# Antibody variants against replication activator protein Pra

Target, Pra (residues unprefixed): MAMTRIPVRILDTTIGIVGTLPEQRYVDMEKTQESKDRDTGERLFHVTVMLMEDGRAEMMRITVPESGLPNGLQIGSVVRPVDLFATPWARINNGNLSDGVAYRAKSLDLATPPAPAAQPAASTESKKAA

Starting antibody Fv (heavy chain H: and light chain L:, each numbered sequentially): VH: EVQLVQSGAEVKKPGESLKISCKGSGYSSTGLIIGWVRQMPGKGLEWMGIIFVDYSLSRYSPSFQGQVTISADKSITTAYLQWSSLKASDTAMYYCARIFFFEGFQYWGQGTLVTVSS VL: DIVMTQTPLSSPVTLGQPASISCRSSQSLPQLGGKVPLSWLQQRPGQPPRLLIYDASNRFSGVPDRFSGSGAGTDFTLKISRVEAEDVGVYYCMQLSAMPFTFGGGTKVEIK

Predicted starting complex, target first:
């Protein structure tokens, strides 16, 4: 019934650094029921990445179907999420509010890290910046 | 067993350049992330930036962007912090640390004291 | 930027008595796969910092069990159950949830 999925625009310069290996997602806390894609039936996985953009970075836990996991994914891999969506959620358990944002991508594509940026001219900038 | 060894203390004059180093030993360089932290005399800790050594990929705190250069030489497991023109306000202790995003800054170098005075 | 605010700034404590240090973040720190990227560091006089607690509550290797961490969201606490002379120093919390990574302002623990 809740139909709100918010597409997240990813800039061309955005990259993710993988912080965890894929962990299978389950419906229940006891991990007895596998969480699956509603349309394809694929198993779903969590991958936590440090998503980096223009000197800003944030840790983000992204759900990805099994087909969206690249071969050779390792901690430290550089990835880009493809078709990233955010779904806000909230629950009240015993009078306590719990809330967050669920992130889902079609895939995490392996990416080439950008070439090292040209080093700033620190002598000139140091004299002007205090 | 795991160690980060920094280059020795430096006494400099304003306007001089400086490059200090942080060499890792005791394990593989794979996935090495080194952060630099400044501590001004009598003050707290300030995160300056990080480098992903495998990719030579640096990211800076906004307060230090354009003020310093963080670089690395993967072949010798060494990270560097560099100024092209030092100021007296750069007088501080500089630490490097190995970063694990979920497990924190587990290993710290001994520090490099940089003194900049006329 | 996520601001980390520590209280108290100074904590003089009698040997053998407990100490408690508070750290408050300006934004909630998310739990990511059950992990909270919040650490506590100790800096003894004249020494580099060392890691005490990671993931808000896990002691790093070699850290005595008199140190404990707790908290979630915006409120985190470091406790020393019985302060010893070697515990003198400055304690910092640090978040690694978002860049720039930020430290609290520090809490000096000293023997009175």
């Amino acid at each position: 019934m809740a139909m709100t999925r918010i597409p997240v625009r990813i800039l061309d310069t955005t990259i993710g650094i993988v912080g965890t290996l894929p962990e299978q997602r389950y419906v229940d806390m006891e991990k007895t029921q596998e969480s699956k894609d509603r349309d394809t039936g694929e198993r779903l996985f969590h991958v936590t990445v440090m998503l980096m953009e223009d000197g800003r970075a944030e840790m983000m836990r992204i759900t990805v179907p099994e087909s969206g996991l690249p071969n050779g994914l390792q901690i430290g891999s550089v990835v880009r999420p493809v078709d990233l969506f955010a779904t806000p959620w909230a629950r009240i358990n015993n009078g306590n509010l719990s809330d967050g944002v669920a992130y889902r991508a079609k895939s995490l594509d392996l990416a080439t890290p950008p070439a090292p940026a040209a080093q700033p001219a620190a002598s000139t900038e140091s004299k002007k910046a205090a | 067993e795991v160690q980060l060894v920094q280059s020795g203390a430096e006494v400099k004059k304003p306007g001089e350049s400086l490059k200090i180093s942080c060499k890792g030993s005791g394990y593989s360089s794979t996935g090495l992330i080194i952060g630099w932290v400044r501590q001004m005399p009598g003050k707290g800790l300030e995160w300056m930036g990080i480098i992903f050594v495998d990719y030579s990929l640096s990211r800076y705190s906004p307060s230090f962007q354009g003020q310093v250069t963080i670089s690395a030489d993967k072949s010798i497991t060494t990270a560097y912090l560099q100024w092209s023109s030092l100021k007296a306000s750069d007088t501080a202790m500089y630490y490097c640390a190995r970063i694990f995003f979920f497990e924190g800054f587990q290993y710290w170098g001994q520090g490099t004291l940089v003194t900049v005075s006329s | 930027d996520i601001v980390m605010t520590q209280t108290p700034l100074s904590s003089p404590v009698t040997l053998g008595q407990p100490a408690s240090i508070s750290c408050r973040s300006s934004q909630s720190l998310p739990q990511l796969g059950g992990k909270v990227p919040l650490s506590w560091l100790q800096q003894r006089p004249g020494q580099p910092p060392r890691l005490l607690i990671y993931d808000a509550s896990n002691r790093f290797s070699g850290v005595p069990d008199r140190f404990s961490g707790s908290g979630a969201g915006t409120d985190f606490t470091l406790k020393i159950s019985r302060v010893e002379a070697e515990d003198v120093g400055v304690y910092y919390c640090m978040q690694l949830s978002a860049m720039p990574f930020t430290f609290g302002g520090g809490t000096k623990v000293e023997i009175k």

All structures and outcomes here come from computation, not from experiment.

## Mutant 1

H:Leu57Phe, L:Gly33Tyr and L:Ser97Tyr introduce aromatic rings. The original leucine grazes Ile15, the glycine grazes Arg61, and the serine pairs its backbone with that of Met59 through a hydrogen bond.

On a first pass, the combination is predicted to hurt binding severely. No reliable bound structure emerges. The added bulk may crowd the interface, but no single replacement can be blamed.

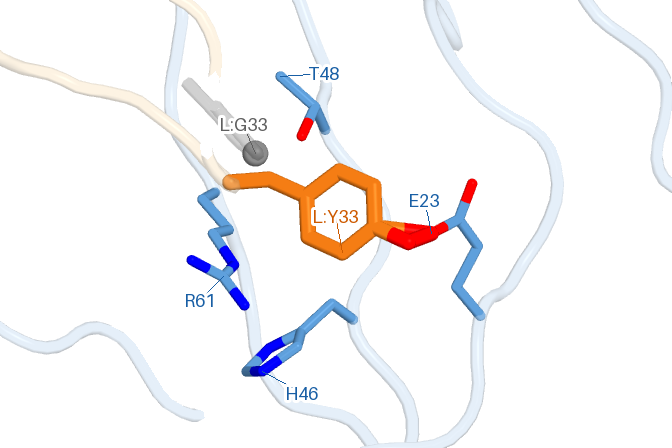
L:Gly33Tyr, with the old residue gray, the new one orange, and target residues Glu23, His46, Thr48 and Arg61 blue. Dashes in these pictures mark polar contacts in a single prediction; the description keeps to bonds found in a majority of the models.

## Mutant 2

L:Met99Leu changes a CDR-L3 residue that rests against Ala57 and shares a backbone hydrogen bond with it.

This variant is dropped, with far weaker predicted binding, and the start remains the current lead. The antibody cannot be placed with confidence, so contacts offer no explanation. Branched leucine may fit less easily than flexible methionine.

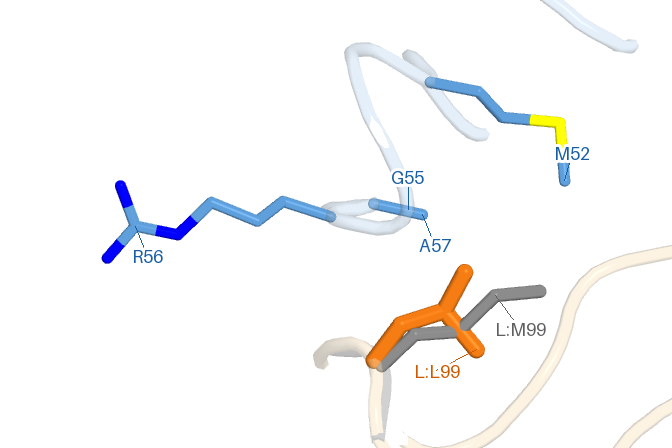
L:Met99Leu laid onto the starting pose, near Met52, Gly55, Arg56 and Ala57.

## Mutant 3

L:Ser97Gln lengthens the CDR-L3 residue whose backbone pairs with Met59.

Computationally, this mutant binds better than the start and becomes the current lead. Glutamine keeps the pairing and adds a hydrogen bond to the Met59 backbone. Its longer side chain probably reaches a polar group on that strand that serine cannot.

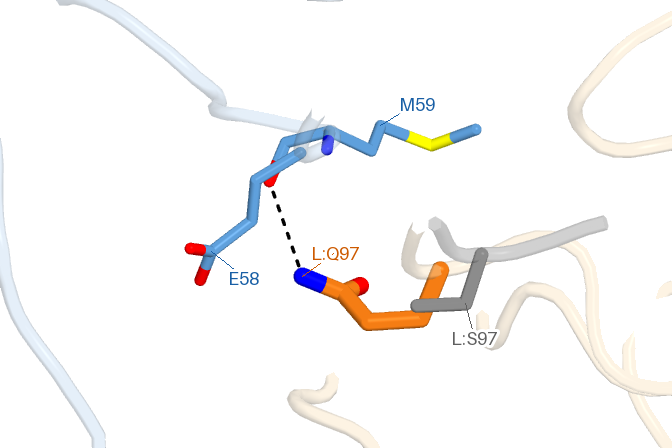
L:Ser97Gln beside Glu58 and Met59.

## Mutant 4

L:Gly33Asn adds a small amide in CDR-L1, where glycine only brushes Arg61.

The prediction looks binding-neutral, so glycine stays. Asparagine lies against His46 and Arg61, but the cost of stripping water from an amide, or of losing glycine's backbone freedom, may offset those contacts.

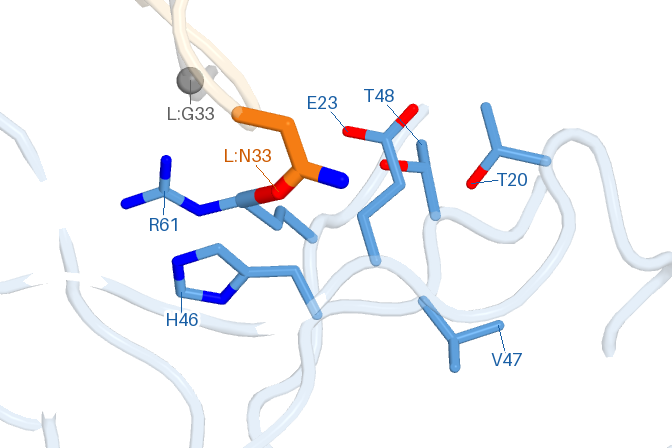
L:Gly33Asn among Thr20, Glu23, His46, Thr48 and Arg61.

## Mutant 5

L:Gly33Asp places an acid near Arg61, while L:Met99Gly removes the side chain resting on Ala57.

The pair is set aside, as it is expected to bind worse. In a shifted pose, aspartate forms a salt bridge with Arg61 and a hydrogen bond to Thr48, but also approaches the negatively charged Glu23. L:Gly99 keeps only its backbone bond. Repulsion, lost packing or both may outweigh the gains, which include heavy-chain contacts with Ile15 and Met52.

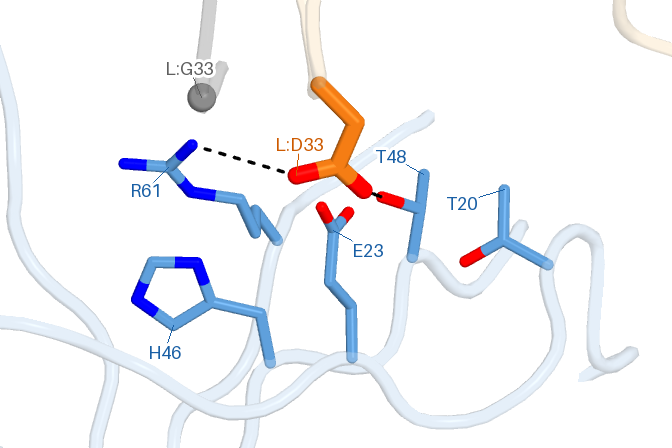
L:Gly33Asp with Glu23, Thr48 and Arg61 nearby.

## Mutant 6

H:Gly31Asn, H:Phe52Leu and L:Gln97Tyr come together. The CDR-H1 glycine skims Ile75 and Gly76, the CDR-H2 phenylalanine covers Ile17 and Met52, and the glutamine bonds to the Met59 backbone.

Computed binding compares favorably with the current lead, and all three are carried forward. The antibody repositions. L:Tyr97 keeps the backbone pairing, lies along Glu58 and Met59, and hydrogen-bonds to Glu58. H:Asn31 meets Gly76, while H:Leu52 retains only Ile17. Nearby, H:Asp54 reaches Pro113 and H:Tyr55 bonds to the Ala111 backbone. This mutant alone cannot apportion the credit.

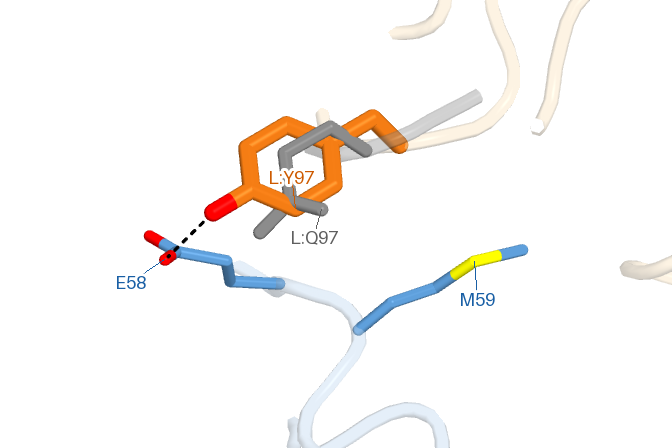
L:Gln97Tyr alongside Glu58 and Met59.

## Mutant 7

H:Asn31Asp puts a charge on the residue touching Gly76, and L:Tyr97Ser removes the ring spanning Glu58 and Met59.

Modelling suggests a large loss of binding, so neither is kept. Aspartate still touches Gly76, but the pose moves and serine makes only glancing contacts, without even the backbone pairing. Loosening at this strand is a plausible cause, though the new charge may contribute.

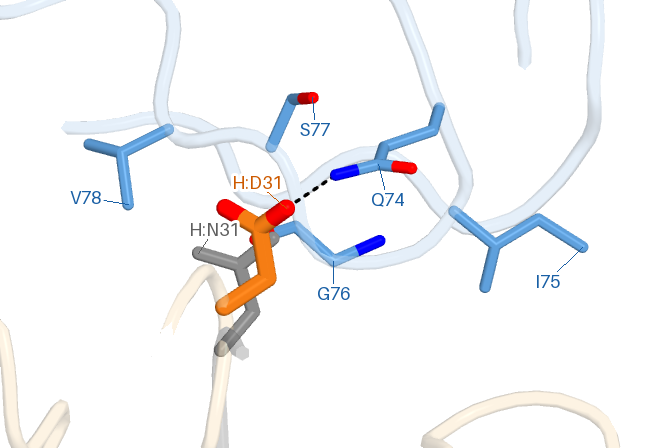
H:Asn31Asp beside the target stretch from Gln74 to Val78.

## Mutant 8

L:Tyr97Gln exchanges the same ring on Glu58 and Met59 for an amide.

The variant brings no predicted gain or loss, and tyrosine stays. Glutamine gives up Glu58 but recovers its extra bond to the Met59 backbone, apparently an even trade. This suggests that the improvement in mutant 6 owes something to its heavy-chain replacements.

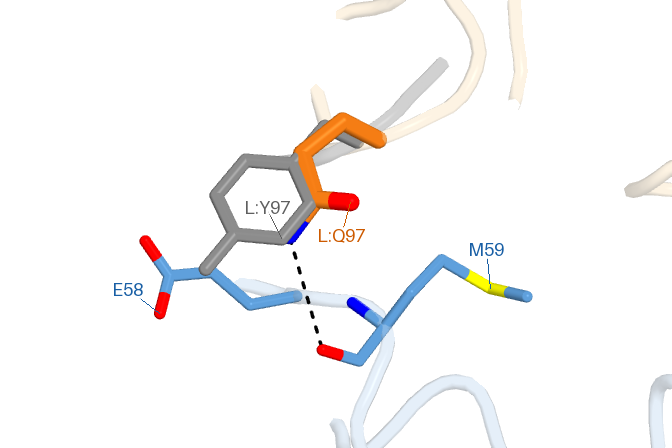
L:Tyr97Gln next to Glu58 and Met59.

## Mutant 9

H:Asn31Asp and H:Asp54Tyr alter residues touching Gly76 and Pro113, respectively. They come with L:Gly33Asn, where glycine lies just within reach of Glu23, Thr48 and Arg61.

Computationally, this mutant binds less well than the current lead. L:Asn33 hydrogen-bonds to Thr20 and Thr48, but H:Asp31 merely grazes Ile75, H:Tyr54 finds no stable partner, and H:Tyr55 loses Ala111. Since L:Gly33Asn alone is neutral in mutant 4, the heavy-chain changes are the likelier cause.

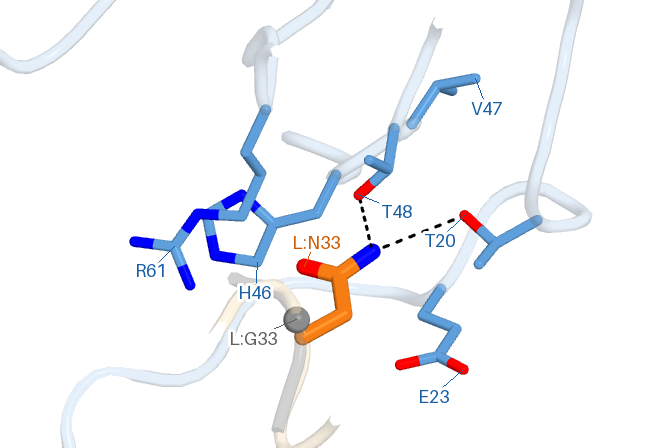
L:Gly33Asn near Thr20, His46, Thr48 and Arg61.

## Mutant 10

L:Tyr97Lys, L:Ala98Ile and L:Phe101Ile remodel CDR-L3. The tyrosine engages Glu58 and Met59, the alanine touches Glu58, and the phenylalanine rests on Met50.

The set appears to hurt modelled binding and is not retained. Lysine keeps only the backbone pairing, forming no salt bridge with Glu58 despite their opposite charges. L:Ile98 still touches Glu58, but L:Ile101 loses Met50. The missing aromatic packing probably matters.

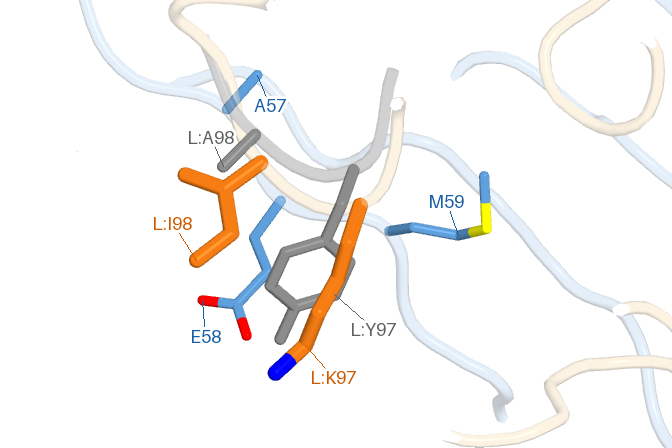
L:Tyr97Lys and L:Ala98Ile by Ala57, Glu58 and Met59.

## Mutant 11

H:Leu52Val shortens the side chain on Ile17. H:Phe102Asn replaces a CDR-H3 ring that spreads over Gly19, Thr20, Thr48 and Met59.

This variant is dropped for weaker predicted binding. Valine holds Ile17, but asparagine reaches only Thr20 and Thr48, and H:Asp54 leaves Pro113. A small polar group probably covers this patch poorly, and new heavy-chain contacts with Gly19, Ile75 and Gly76 seem not to compensate.

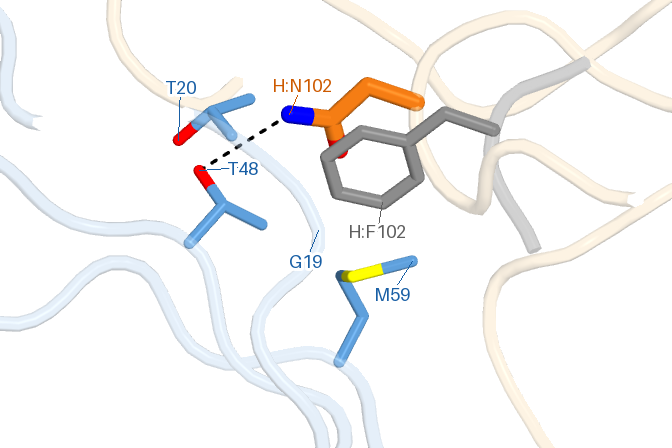
H:Phe102Asn among Gly19, Thr20, Thr48 and Met59.

## Mutant 12

H:Leu52Phe restores the ring where leucine touches only Ile17. H:Ile99Tyr enlarges a CDR-H3 residue with no consistent target contact.

Computed binding improves, making this mutant the current lead. H:Phe52 again spans Ile17 and Met52, while H:Tyr99 just brushes Met50 and Met59. As the pose adjusts, H:Tyr55 moves its hydrogen bond from the backbone of Ala111 to that of Gly76, H:Leu57 meets Met52, and H:Phe101 meets Gly19. H:Asn31 releases Gly76, and H:Asp54 releases Pro113. Fuller hydrophobic coverage may explain the gain, with tyrosine perhaps shaping its loop, but neither replacement is isolated.

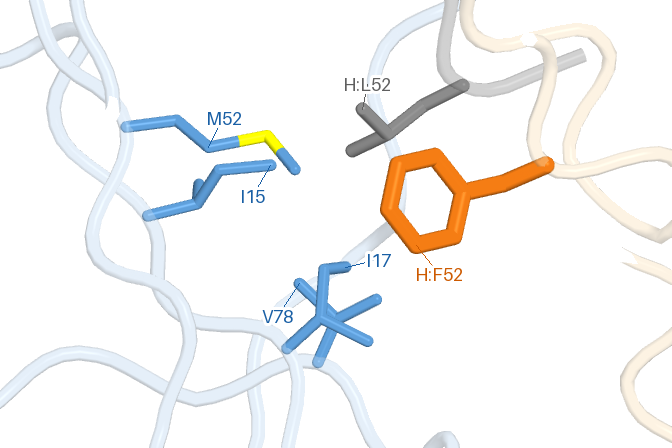
H:Leu52Phe with Ile15, Ile17, Met52 and Val78.

## Mutant 13

L:Leu32Ser makes a CDR-L1 contact with Met59 small and polar. L:Met99Leu changes a residue now lying against both Met50 and Ala57.

The calculation points to weaker binding, so the current lead stands. L:Leu99 preserves methionine's contacts. Serine hydrogen-bonds to Thr48 and touches Arg61, but both it and L:Pro37 leave Met59, which H:Phe101 picks up. Reduced light-chain cover of Met59 may be costly, although mutant 2 shows that the leucine could also be responsible.

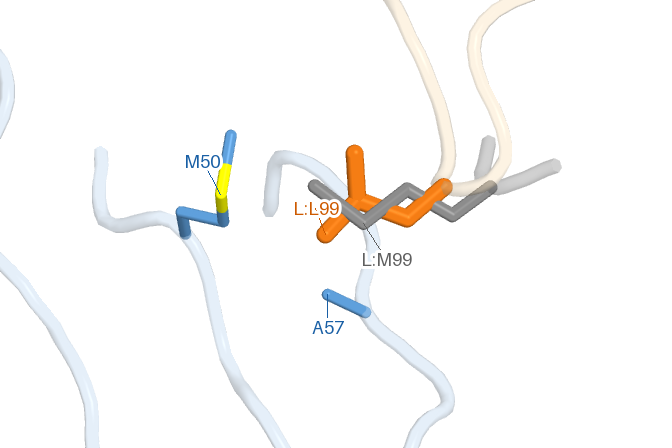
L:Met99Leu beside Met50 and Ala57.

## Mutant 14

H:Tyr55Phe and H:Leu57Ile are conservative CDR-H2 replacements. The tyrosine bonds to the Gly76 backbone and lies against Gly76, Val78 and Pro113, while the leucine touches Met52.

The variant is passed over, with poorer predicted binding. Phenylalanine keeps the packing but has no hydroxyl for the hydrogen bond, and in the shifted pose isoleucine trades Met52 for Pro114. Either loss could account for the result.

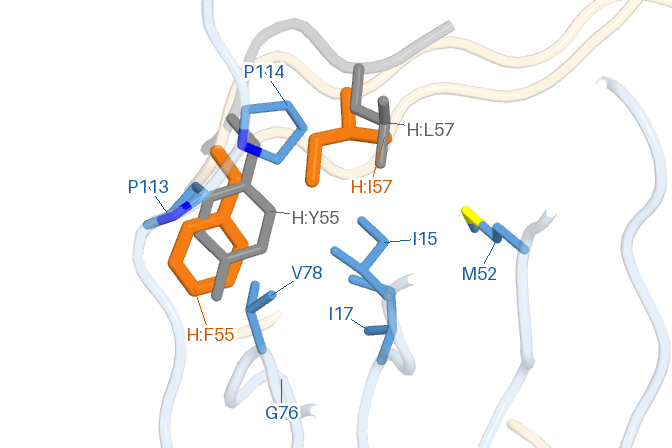
H:Tyr55Phe and H:Leu57Ile near Met52, Gly76, Val78, Pro113 and Pro114.

## Mutant 15

H:Phe52Ile, H:Phe102Met and L:Tyr97Glu each remove a ring. The first covers Ile17 and Met52, the second Thr20, Thr48 and Met59, and the third Glu58 and Met59.

Computationally, this mutant binds far worse than the current lead. H:Ile52 swaps Met52 for Val78, H:Met102 keeps only Met59, and L:Glu97 brings its negative charge close to Glu58. The pose shifts, and H:Tyr55 loses its bond to Gly76. Repulsion and thinner packing probably act together.

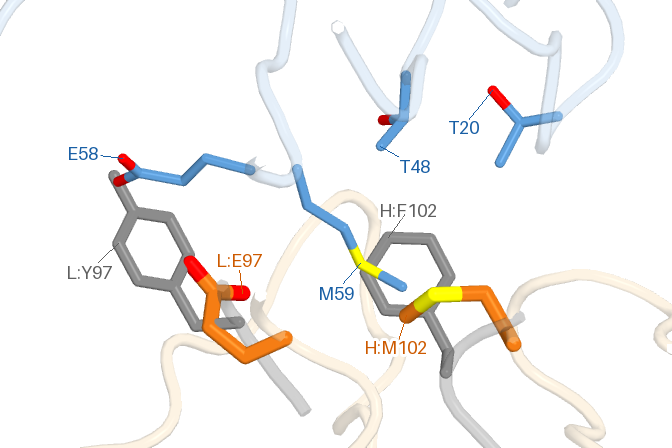
L:Tyr97Glu and H:Phe102Met with Thr20, Thr48, Glu58 and Met59.

## What Pra wants from a binder

The best design is mutant 12, which carries H:Gly31Asn, H:Ile99Tyr and L:Ser97Tyr relative to the start. It is predicted to bind far better than the start, through a confidently modelled interface.

Final sequence: VH: EVQLVQSGAEVKKPGESLKISCKGSGYSSTNLIIGWVRQMPGKGLEWMGIIFVDYSLSRYSPSFQGQVTISADKSITTAYLQWSSLKASDTAMYYCARYFFFEGFQYWGQGTLVTVSS VL: DIVMTQTPLSSPVTLGQPASISCRSSQSLPQLGGKVPLSWLQQRPGQPPRLLIYDASNRFSGVPDRFSGSGAGTDFTLKISRVEAEDVGVYYCMQLYAMPFTFGGGTKVEIK

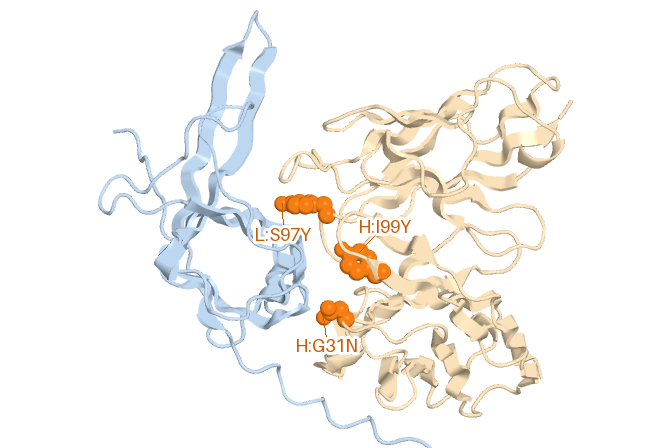
The final complex, with Pra pale blue, the antibody pale orange, and side chains that differ from the start as orange spheres.

The predictions favor broad hydrophobic cover of the target's methionine-rich strands. Aromatic rings supply much of it: H:Phe52 on Ile17 and Met52, H:Phe101 and L:Phe101 on Met50, and H:Phe102 across Thr20, Thr48 and Met59. Leucine can also serve at H:52, and H:Leu57, L:Leu32 and L:Pro37 extend the nonpolar surface.

They also favor hydrogen bonds to the target's backbone. CDR-L3 pairs with Met59 and Ala57, doing best with tyrosine or glutamine at L:97 and methionine at L:99. On the heavy-chain side, H:Asn31 bonds to Ile75 and the hydroxyl-bearing H:Tyr55 to Gly76.

The predictions disfavor leucine at L:99 and the short serine at L:97. With less certainty, because the replacements come in groups, they argue against charges at L:97, aspartate at H:31, removing the H:Tyr55 hydroxyl, and losing the rings at H:102 or L:101. Extra polar contacts from L:33 bring no predicted advantage over glycine in these mutants.